Editing a nanobody against a clostridial DUF739 family protein

The target is a DUF739 family protein from Clostridia, or possibly one domain of it: MDYIFDYSKLKGRTKEQGWTQEAIAERIGISSSAYSTKINNIYEFTQNEIIAIIDCLDIPINEIPAYFFTEKVQKTKQKERTMMNERN

The starting binder is a nanobody, numbered sequentially along its chain: QVQLQESGGGLVQAGGSLRLSCAASGGISGILLMGWFRQAPGKEREFVAASIWGIPRTYYADSVRGRFTISRDNAKNTVYLEMNSLKPEDTAVYYCAALVLSSSPKGREGLYWFWGQGTQVTVSS

Computed backbone of the complex, before any changes:
Amino acid sequence: MDYIFDYSKLKGRTKEQGWTQEAIAERIGISSSAYSTKINNIYEFTQNEIIAIIDCLDIPINEIPAYFFTEKVQKTKQKERTMMNERN
Amino acid sequence: QVQLQESGGGLVQAGGSLRLSCAASGGISGILLMGWFRQAPGKEREFVAASIWGIPRTYYADSVRGRFTISRDNAKNTVYLEMNSLKPEDTAVYYCAALVLSSSPKGREGLYWFWGQGTQVTVSS
Repeated sequence: MDYIFDYSKLKGRTKEQGWTQEAIAERIGISSSAYSTKINNIYEFTQNEIIAIIDCLDIPINEIPAYFFTEKVQKTKQKERTMMNERN
Repeated sequence: QVQLQESGGGLVQAGGSLRLSCAASGGISGILLMGWFRQAPGKEREFVAASIWGIPRTYYADSVRGRFTISRDNAKNTVYLEMNSLKPEDTAVYYCAALVLSSSPKGREGLYWFWGQGTQVTVSS
């Protein structure tokens, strides 16, 4: 099973805060094409990219995992429950 | 995996001050933030303060803003919580927490919370 993340919350917050995808890519120090590959699940965001996005979008602490690790519900009927705190 | 060790709790009178410390060790690569939560008897654990790793960004719960200050010593992988103007309602077990980008036992990359053992803070009137 492929793990494909739903970046709808990230895209929504980006737009809510007045950023284009090109502008947020520039702000976090990567190309627009690199950013596109991340949000389209070709490559994963790095730790430093996640930190930069959290900072620039002022993401609430308790919502950070949901912005980056919400699985899409595409191949099964199960609701997405991943990235909830599985260890605690 | 990351391990978190708290210290600095105790008994203090209202209006007093305490400083909590939390040292991270073990699997510290991947830490995105470190901070503090607290839990009073019969209540749910609640967020207090957090420091983002590697940048000067901090978060505070409204109930502690202006009274508590979070800081860090990157060389020691340690965060501190300076608690001033303490009130009886600040009485709780304070837990150090880290949000870490790591693999789960199932091999999935994700963001996971890790917790210390807790330290008791008691503020008497």

Every structure and outcome below is a model's prediction, and none has been checked by experiment.

1. The binder's Glu109, in CDR3, lies near the like-charged Glu44 of the target. Does changing glutamate 109 to proline favour or disfavour binding? It is predicted to favour binding, and this mutant becomes the parent sequence. Pro109 rests against the target's Tyr3 and Phe5, and the binder's Leu32 picks up the target's Ile50. Besides removing a repulsive charge, the proline probably stiffens the loop and offers the aromatic residues a compact, nonpolar ring.

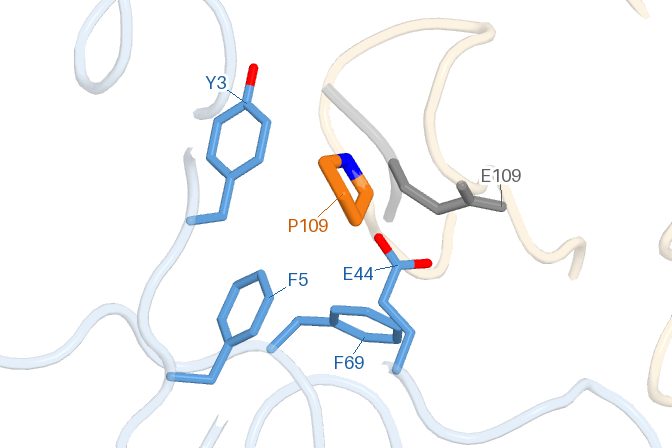
Glutamate 109 to proline, with the old side chain in gray, the new one in orange, and the target's Tyr3, Phe5, Glu44 and Phe69 in blue. The close-ups each come from a single predicted structure, whose polar contacts are dashed; a bond that most other predictions lack is treated as absent in the text.

2. The binder's Lys106, also in CDR3, has no lasting contact with the target. True or false: changing lysine 106 to serine would cost some binding. False; the model predicts a gain, and the edit joins the parent sequence. Ser106 only grazes the target's Tyr3, so contacts do little to explain the improvement.

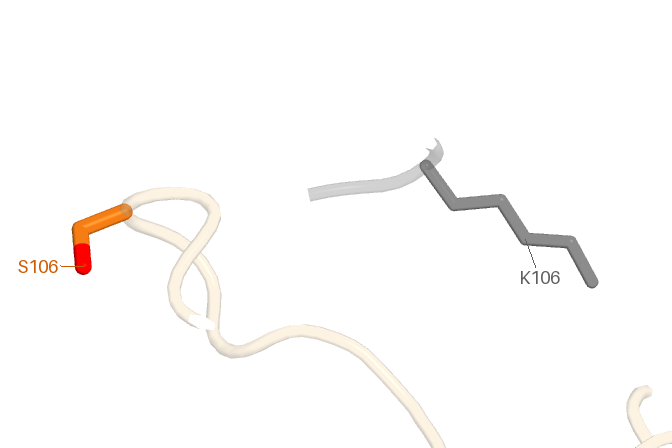
Lysine 106 to serine, with the old binder overlaid on the new pose and no target residue near enough to draw.

3. In CDR1, the binder's Gly30 just brushes the target's Gln47. Is binding diminished in the glycine 30 to arginine mutant? No, predicted binding is about the same, and the edit is not kept. Arg30 likewise only skims Gln47. The binder's Leu32 gains contact with that glutamine while its Leu101 loses the target's Ile50. The long side chain apparently finds no useful partner.

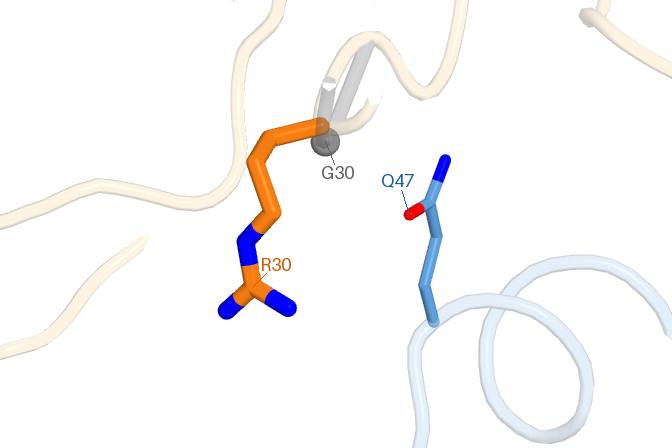
Glycine 30 to arginine, beside the target's Gln47.

4. The binder's Pro109 sits against the target's Tyr3 and Phe5. Would you expect changing proline 109 to tyrosine to destabilise the complex? Yes, the modelled complex is greatly destabilised, so proline stays. Tyr109 keeps both contacts, reaches the target's Glu44 and Phe69, and hydrogen-bonds to the backbone of its Phe45. These added contacts do not account for the loss, which may instead reflect proline's role in shaping the loop.

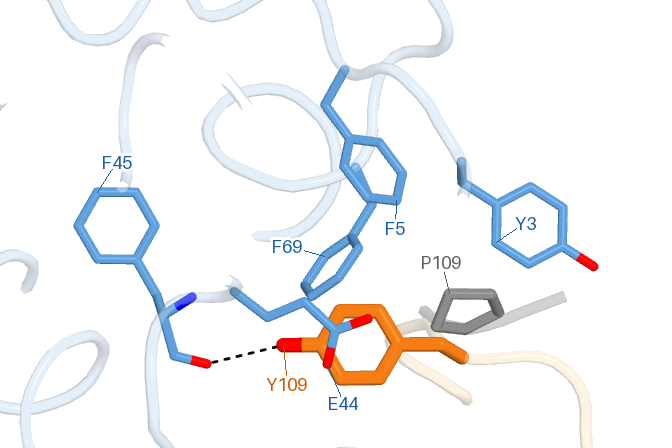
Proline 109 to tyrosine, with the target's Tyr3, Phe5, Glu44, Phe45 and Phe69.

5. The binder's Leu101, in CDR3, nestles against the target's Gln47, Ile50 and Phe69. Could changing leucine 101 to tryptophan give a tighter hold? No, the predicted hold is much looser, and leucine is retained. Trp101 meets the same residues, and the binder's Arg108 gains a backbone hydrogen bond to the target's Tyr3. However, the binder's Pro109 and Leu111 lose the target's Phe5 and Ile64, respectively, suggesting that the bulky ring unseats the rest of the loop.

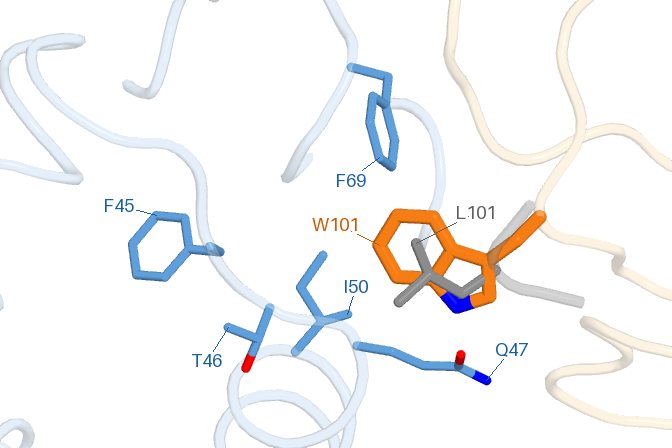
Leucine 101 to tryptophan, with the target's Phe45, Thr46, Gln47, Ile50 and Phe69.

6. With the binder's Pro109 lying against the target's Tyr3 and Phe5, does changing proline 109 to threonine reduce affinity? Yes, computed affinity falls sharply, and the mutant is set aside. Thr109 makes only glancing contact with the target's Phe5, Glu44 and Phe69. Although similar in size, threonine seems to reproduce neither proline's nonpolar fit nor its restraint on the backbone.

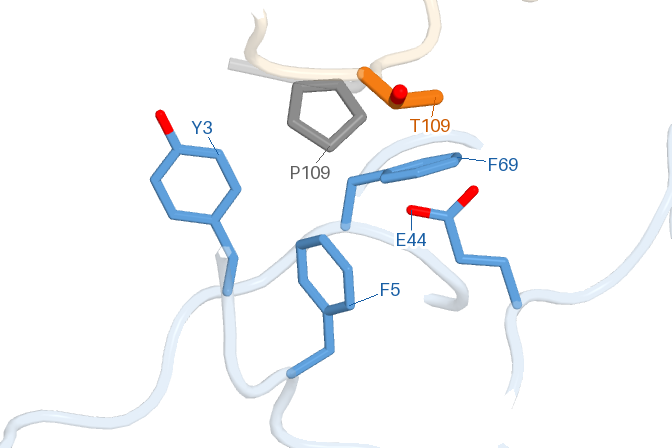
Proline 109 to threonine, with the target's Tyr3, Phe5, Glu44 and Phe69.

7. Next along CDR3, the binder's Gly110 lightly touches the target's Phe69. Does changing glycine 110 to threonine favour or disfavour binding? It is predicted to disfavour binding strongly, so glycine stays. Thr110 gets no firmer purchase on Phe69. The binder's Pro109 now meets the target's Glu44, while its Leu101 slips off the target's Ile50. The loop may need a backbone bend that glycine adopts more easily than a branched residue.

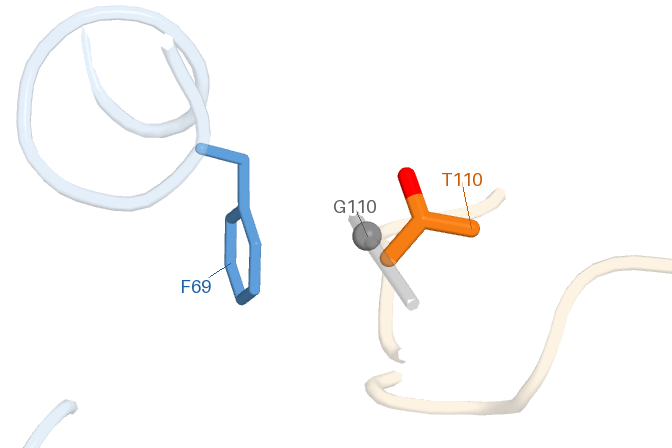
Glycine 110 to threonine, beside the target's Phe69.

8. The binder's Leu101 spans the target's Gln47, Ile50 and Phe69. True or false: changing leucine 101 to isoleucine would cost some binding. True, the model predicts a loss, and the parent sequence stands. Ile101 keeps Gln47 but neither hydrophobic partner. Isoleucine branches closer to the backbone, so this result and the tryptophan one suggest that the site needs leucine's shape as well as its size.

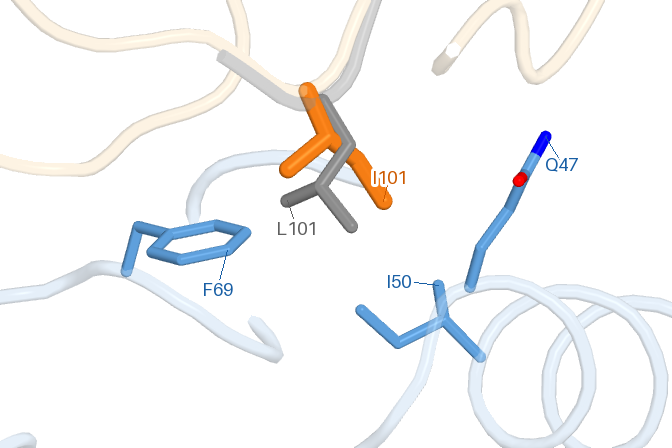
Leucine 101 to isoleucine, with the target's Gln47, Ile50 and Phe69.

9. The ring of the binder's Pro109 contacts the target's Tyr3 and Phe5. Is binding diminished in the proline 109 to asparagine mutant? Yes, predicted binding is greatly diminished, and the edit is dropped. Asn109 merely brushes the target's Tyr3 and Glu44. A flexible, polar amide is probably a poor substitute for a rigid ring beside these aromatic residues.

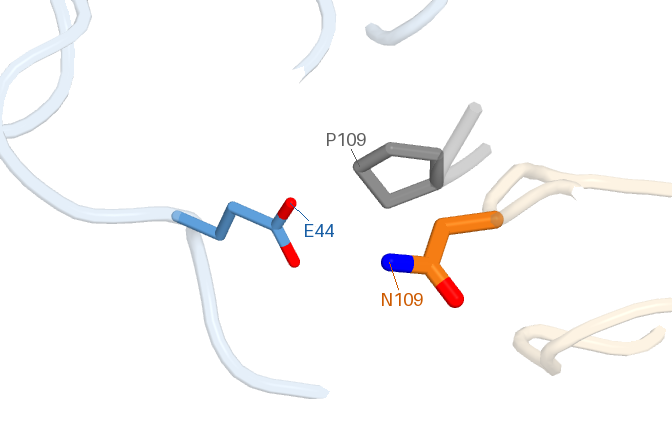
Proline 109 to asparagine, with the old binder overlaid on the new pose and the target's Glu44 shown.

10. The binder's Pro109 leans on the target's Tyr3 and Phe5. Would you expect changing proline 109 to glutamate, the starting residue, to destabilise the complex? Yes, the model predicts a much less stable complex, and proline remains. The aromatic contacts disappear, a negative charge again sits near the target's Glu44, and the binder's Leu101 loses the target's Ile50. Repulsion is probably only part of the cost, since neutral replacements also fare badly.

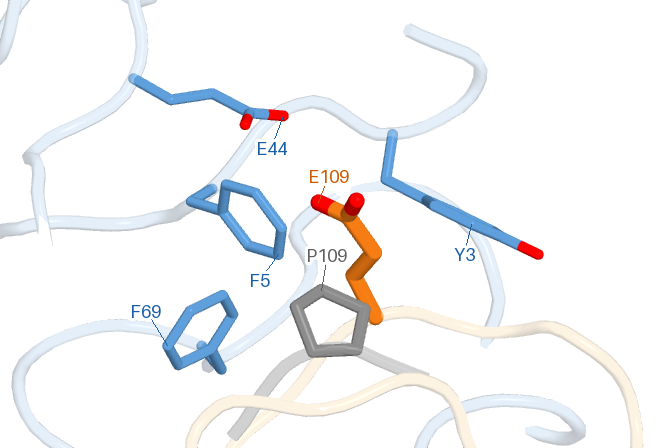
Proline 109 to glutamate, with the target's Tyr3, Phe5, Glu44 and Phe69.

11. The binder's Gly110 only skims the target's Phe69. Could changing glycine 110 to valine give a tighter hold? No, the predicted hold is looser, though less so than with threonine, and glycine is kept. Val110 makes no lasting target contact. The binder's Leu32 and Leu101 both lose the target's Ile50, despite new contacts such as binder Ala50 with target Ile61 and binder Arg108 with target Phe5. A branched residue here, polar or not, seems to disturb how the binder sits.

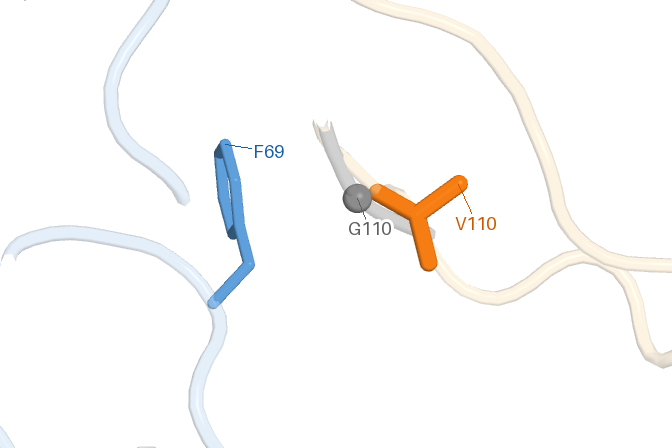
Glycine 110 to valine, beside the target's Phe69.

12. Given that the binder's Pro109 touches the target's Tyr3 and Phe5, does changing proline 109 to tryptophan reduce affinity? Yes, predicted affinity drops steeply, and the parent sequence is unchanged. Trp109 loses both partners and just grazes the target's Phe69, while the binder's Leu101 leaves the target's Ile50. A large nonpolar surface apparently cannot replace proline's compact shape and fixed backbone.

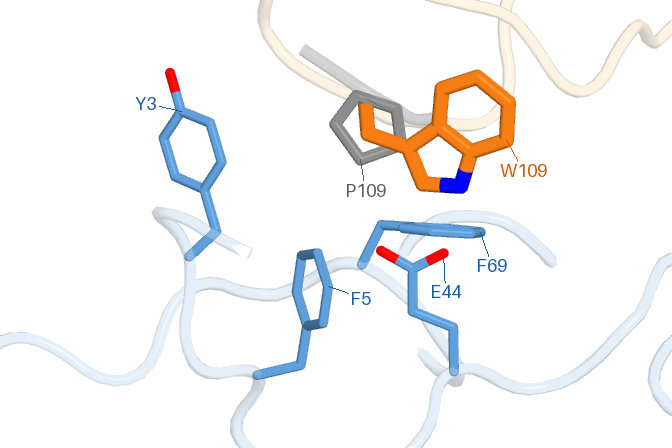
Proline 109 to tryptophan, with the target's Tyr3, Phe5, Glu44 and Phe69.

13. In CDR2, the binder's Ile52 makes faint contact with the target's Ile51. Does changing isoleucine 52 to valine favour or disfavour binding? It favours binding in the model, and the edit is carried forward. Val52 settles against Ile51, while the binder's Arg57 and Tyr59 gain close contact with the target's Asp55 and Pro60, respectively. Trimming one carbon probably lets CDR2 sit more snugly against the target's helix.

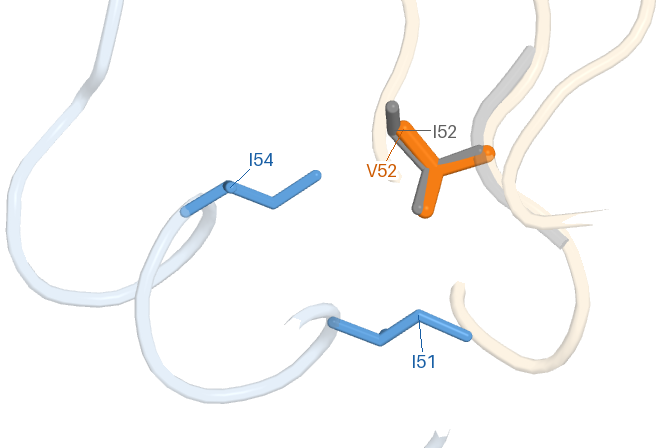
Isoleucine 52 to valine, with the target's Ile51 and Ile54.

14. The binder's Leu32, in CDR1, presses against the target's Ile50. True or false: changing leucine 32 to aspartate would cost some binding. True, the predicted loss is large, and leucine stays. The model cannot place this mutant on the target with confidence, so its contacts are uncertain. Burying a charge against a hydrophobic patch is the likely problem.

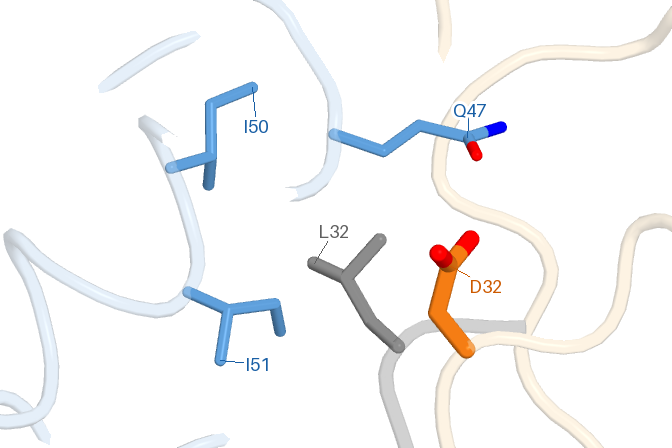
Leucine 32 to aspartate, with the target's Gln47, Ile50 and Ile51.

15. The binder's Ile28, in CDR1, has no persistent target contact. Is binding diminished in the isoleucine 28 to threonine mutant? No, it is predicted to be enhanced, and this becomes the parent sequence. Thr28 also stays clear of the target. The binder's Leu32 gains the target's Gln47, but that also happens in several poorer mutants, so the contacts leave the benefit unexplained.

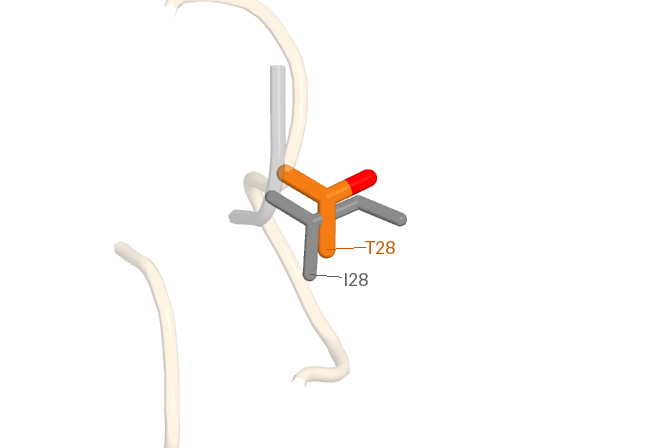
Isoleucine 28 to threonine, with no target residue near enough to draw.

16. The binder's Leu111, in CDR3, fits against the target's Ile64, Pro65 and Phe69. Would you expect changing leucine 111 to isoleucine to destabilise the complex? Yes, the modelled complex is less stable, and the edit is not kept. Ile111 retains Pro65 and Phe69 but loses Ile64, which the binder's Leu99 now touches, and the binder's Val52 loses the target's Ile54. Leucine's forked tip probably fills this hydrophobic site better.

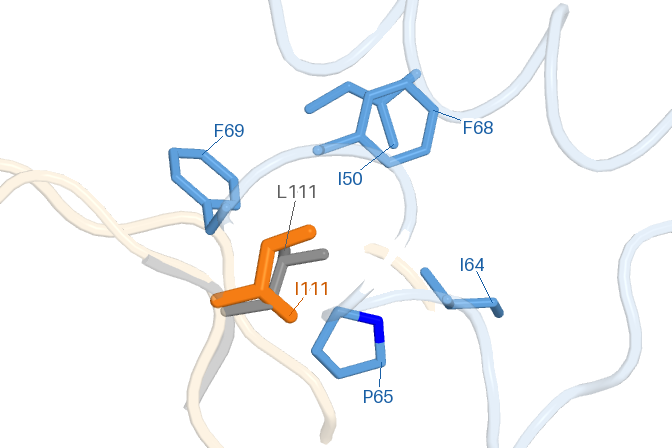
Leucine 111 to isoleucine, with the target's Ile50, Ile64, Pro65, Phe68 and Phe69.

17. The binder's Arg57, in CDR2, forms salt bridges with the target's Asp55 and Asp58 and a hydrogen bond to the Asp55 backbone. Could changing arginine 57 to glutamate give a tighter hold? No, a far looser hold is predicted, so arginine stays. Glu57 puts a negative charge beside both aspartates. The binder's Val52 loses the target's Ile51 and Ile54, and its Tyr59 loses the target's Pro60, suggesting that repulsion pushes CDR2 away.

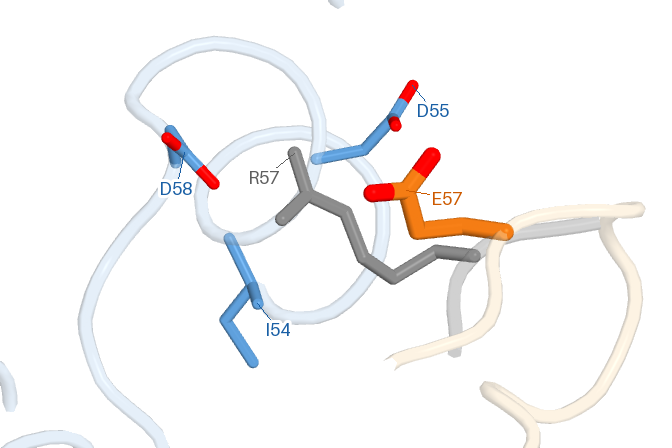
Arginine 57 to glutamate, with the target's Ile54, Asp55 and Asp58.

18. The binder's Ile31, in CDR1, hydrogen-bonds through its backbone to the target's Gln47. Does changing isoleucine 31 to phenylalanine reduce affinity? Yes, computed affinity is much lower, and isoleucine is retained. The hydrogen bond survives, but the binder shifts on the target. Its Phe37 and Tyr59 gain the target's Asn62 and Asp55, while its Leu32, Val52 and Ile55 lose the target's Ile50, Ile54 and Ile51, respectively. The larger ring probably forces a poorer hydrophobic fit.

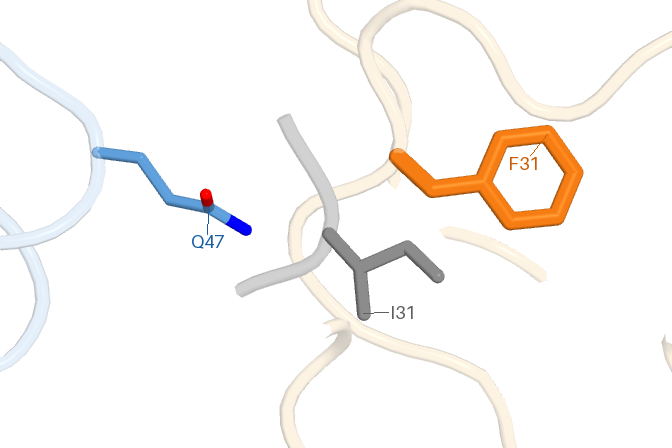
Isoleucine 31 to phenylalanine, beside the target's Gln47.

The best design carries glutamate 109 to proline, lysine 106 to serine, isoleucine 52 to valine and isoleucine 28 to threonine. It has a confidently modelled interface and is predicted to bind far better than the starting nanobody.

Its sequence is: QVQLQESGGGLVQAGGSLRLSCAASGGTSGILLMGWFRQAPGKEREFVAASVWGIPRTYYADSVRGRFTISRDNAKNTVYLEMNSLKPEDTAVYYCAALVLSSSPSGRPGLYWFWGQGTQVTVSS

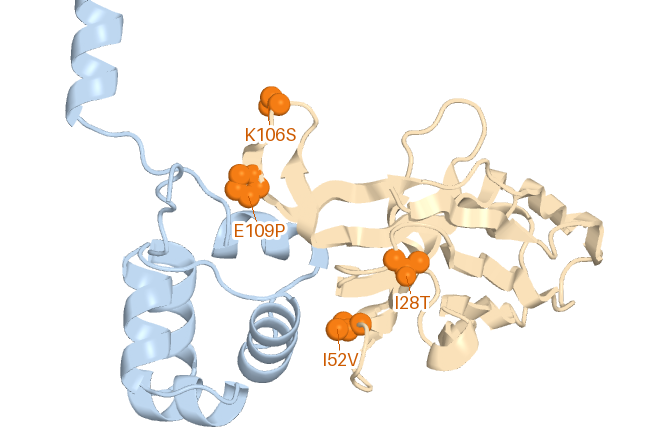
The final complex, with the target in pale blue, the binder in pale orange and the side chains that differ from the start as orange spheres.

The predictions favour a binder that covers this target's hydrophobic surface with closely fitting side chains. Binder Leu32, Val52 and Leu101 cover the target's Ile50, Ile51 and Ile54, and binder Leu111 meets the target's Ile64, Pro65 and Phe69. Binder Leu33, Phe47 and Tyr59 surround the target's Ile61, though these positions were not varied. Proline is preferred at binder position 109, against the target's Tyr3 and Phe5, with glycine following it.

The favoured polar contacts are a positive side chain at binder position 57, facing the target's Asp55 and Asp58, and a backbone hydrogen bond from binder Ile31 to the target's Gln47. Binder Arg108 also pairs with the target's Glu71. Threonine at binder position 28 and serine at 106 help for reasons that remain unclear.

The predictions argue against negative charge at binder positions 32, 57 and 109, large aromatic rings at 31, 101 and 109, and side chains that branch near the backbone at 101, 110 and 111. Against this target, shape and charge appear to matter more than extra bulk or extra contacts.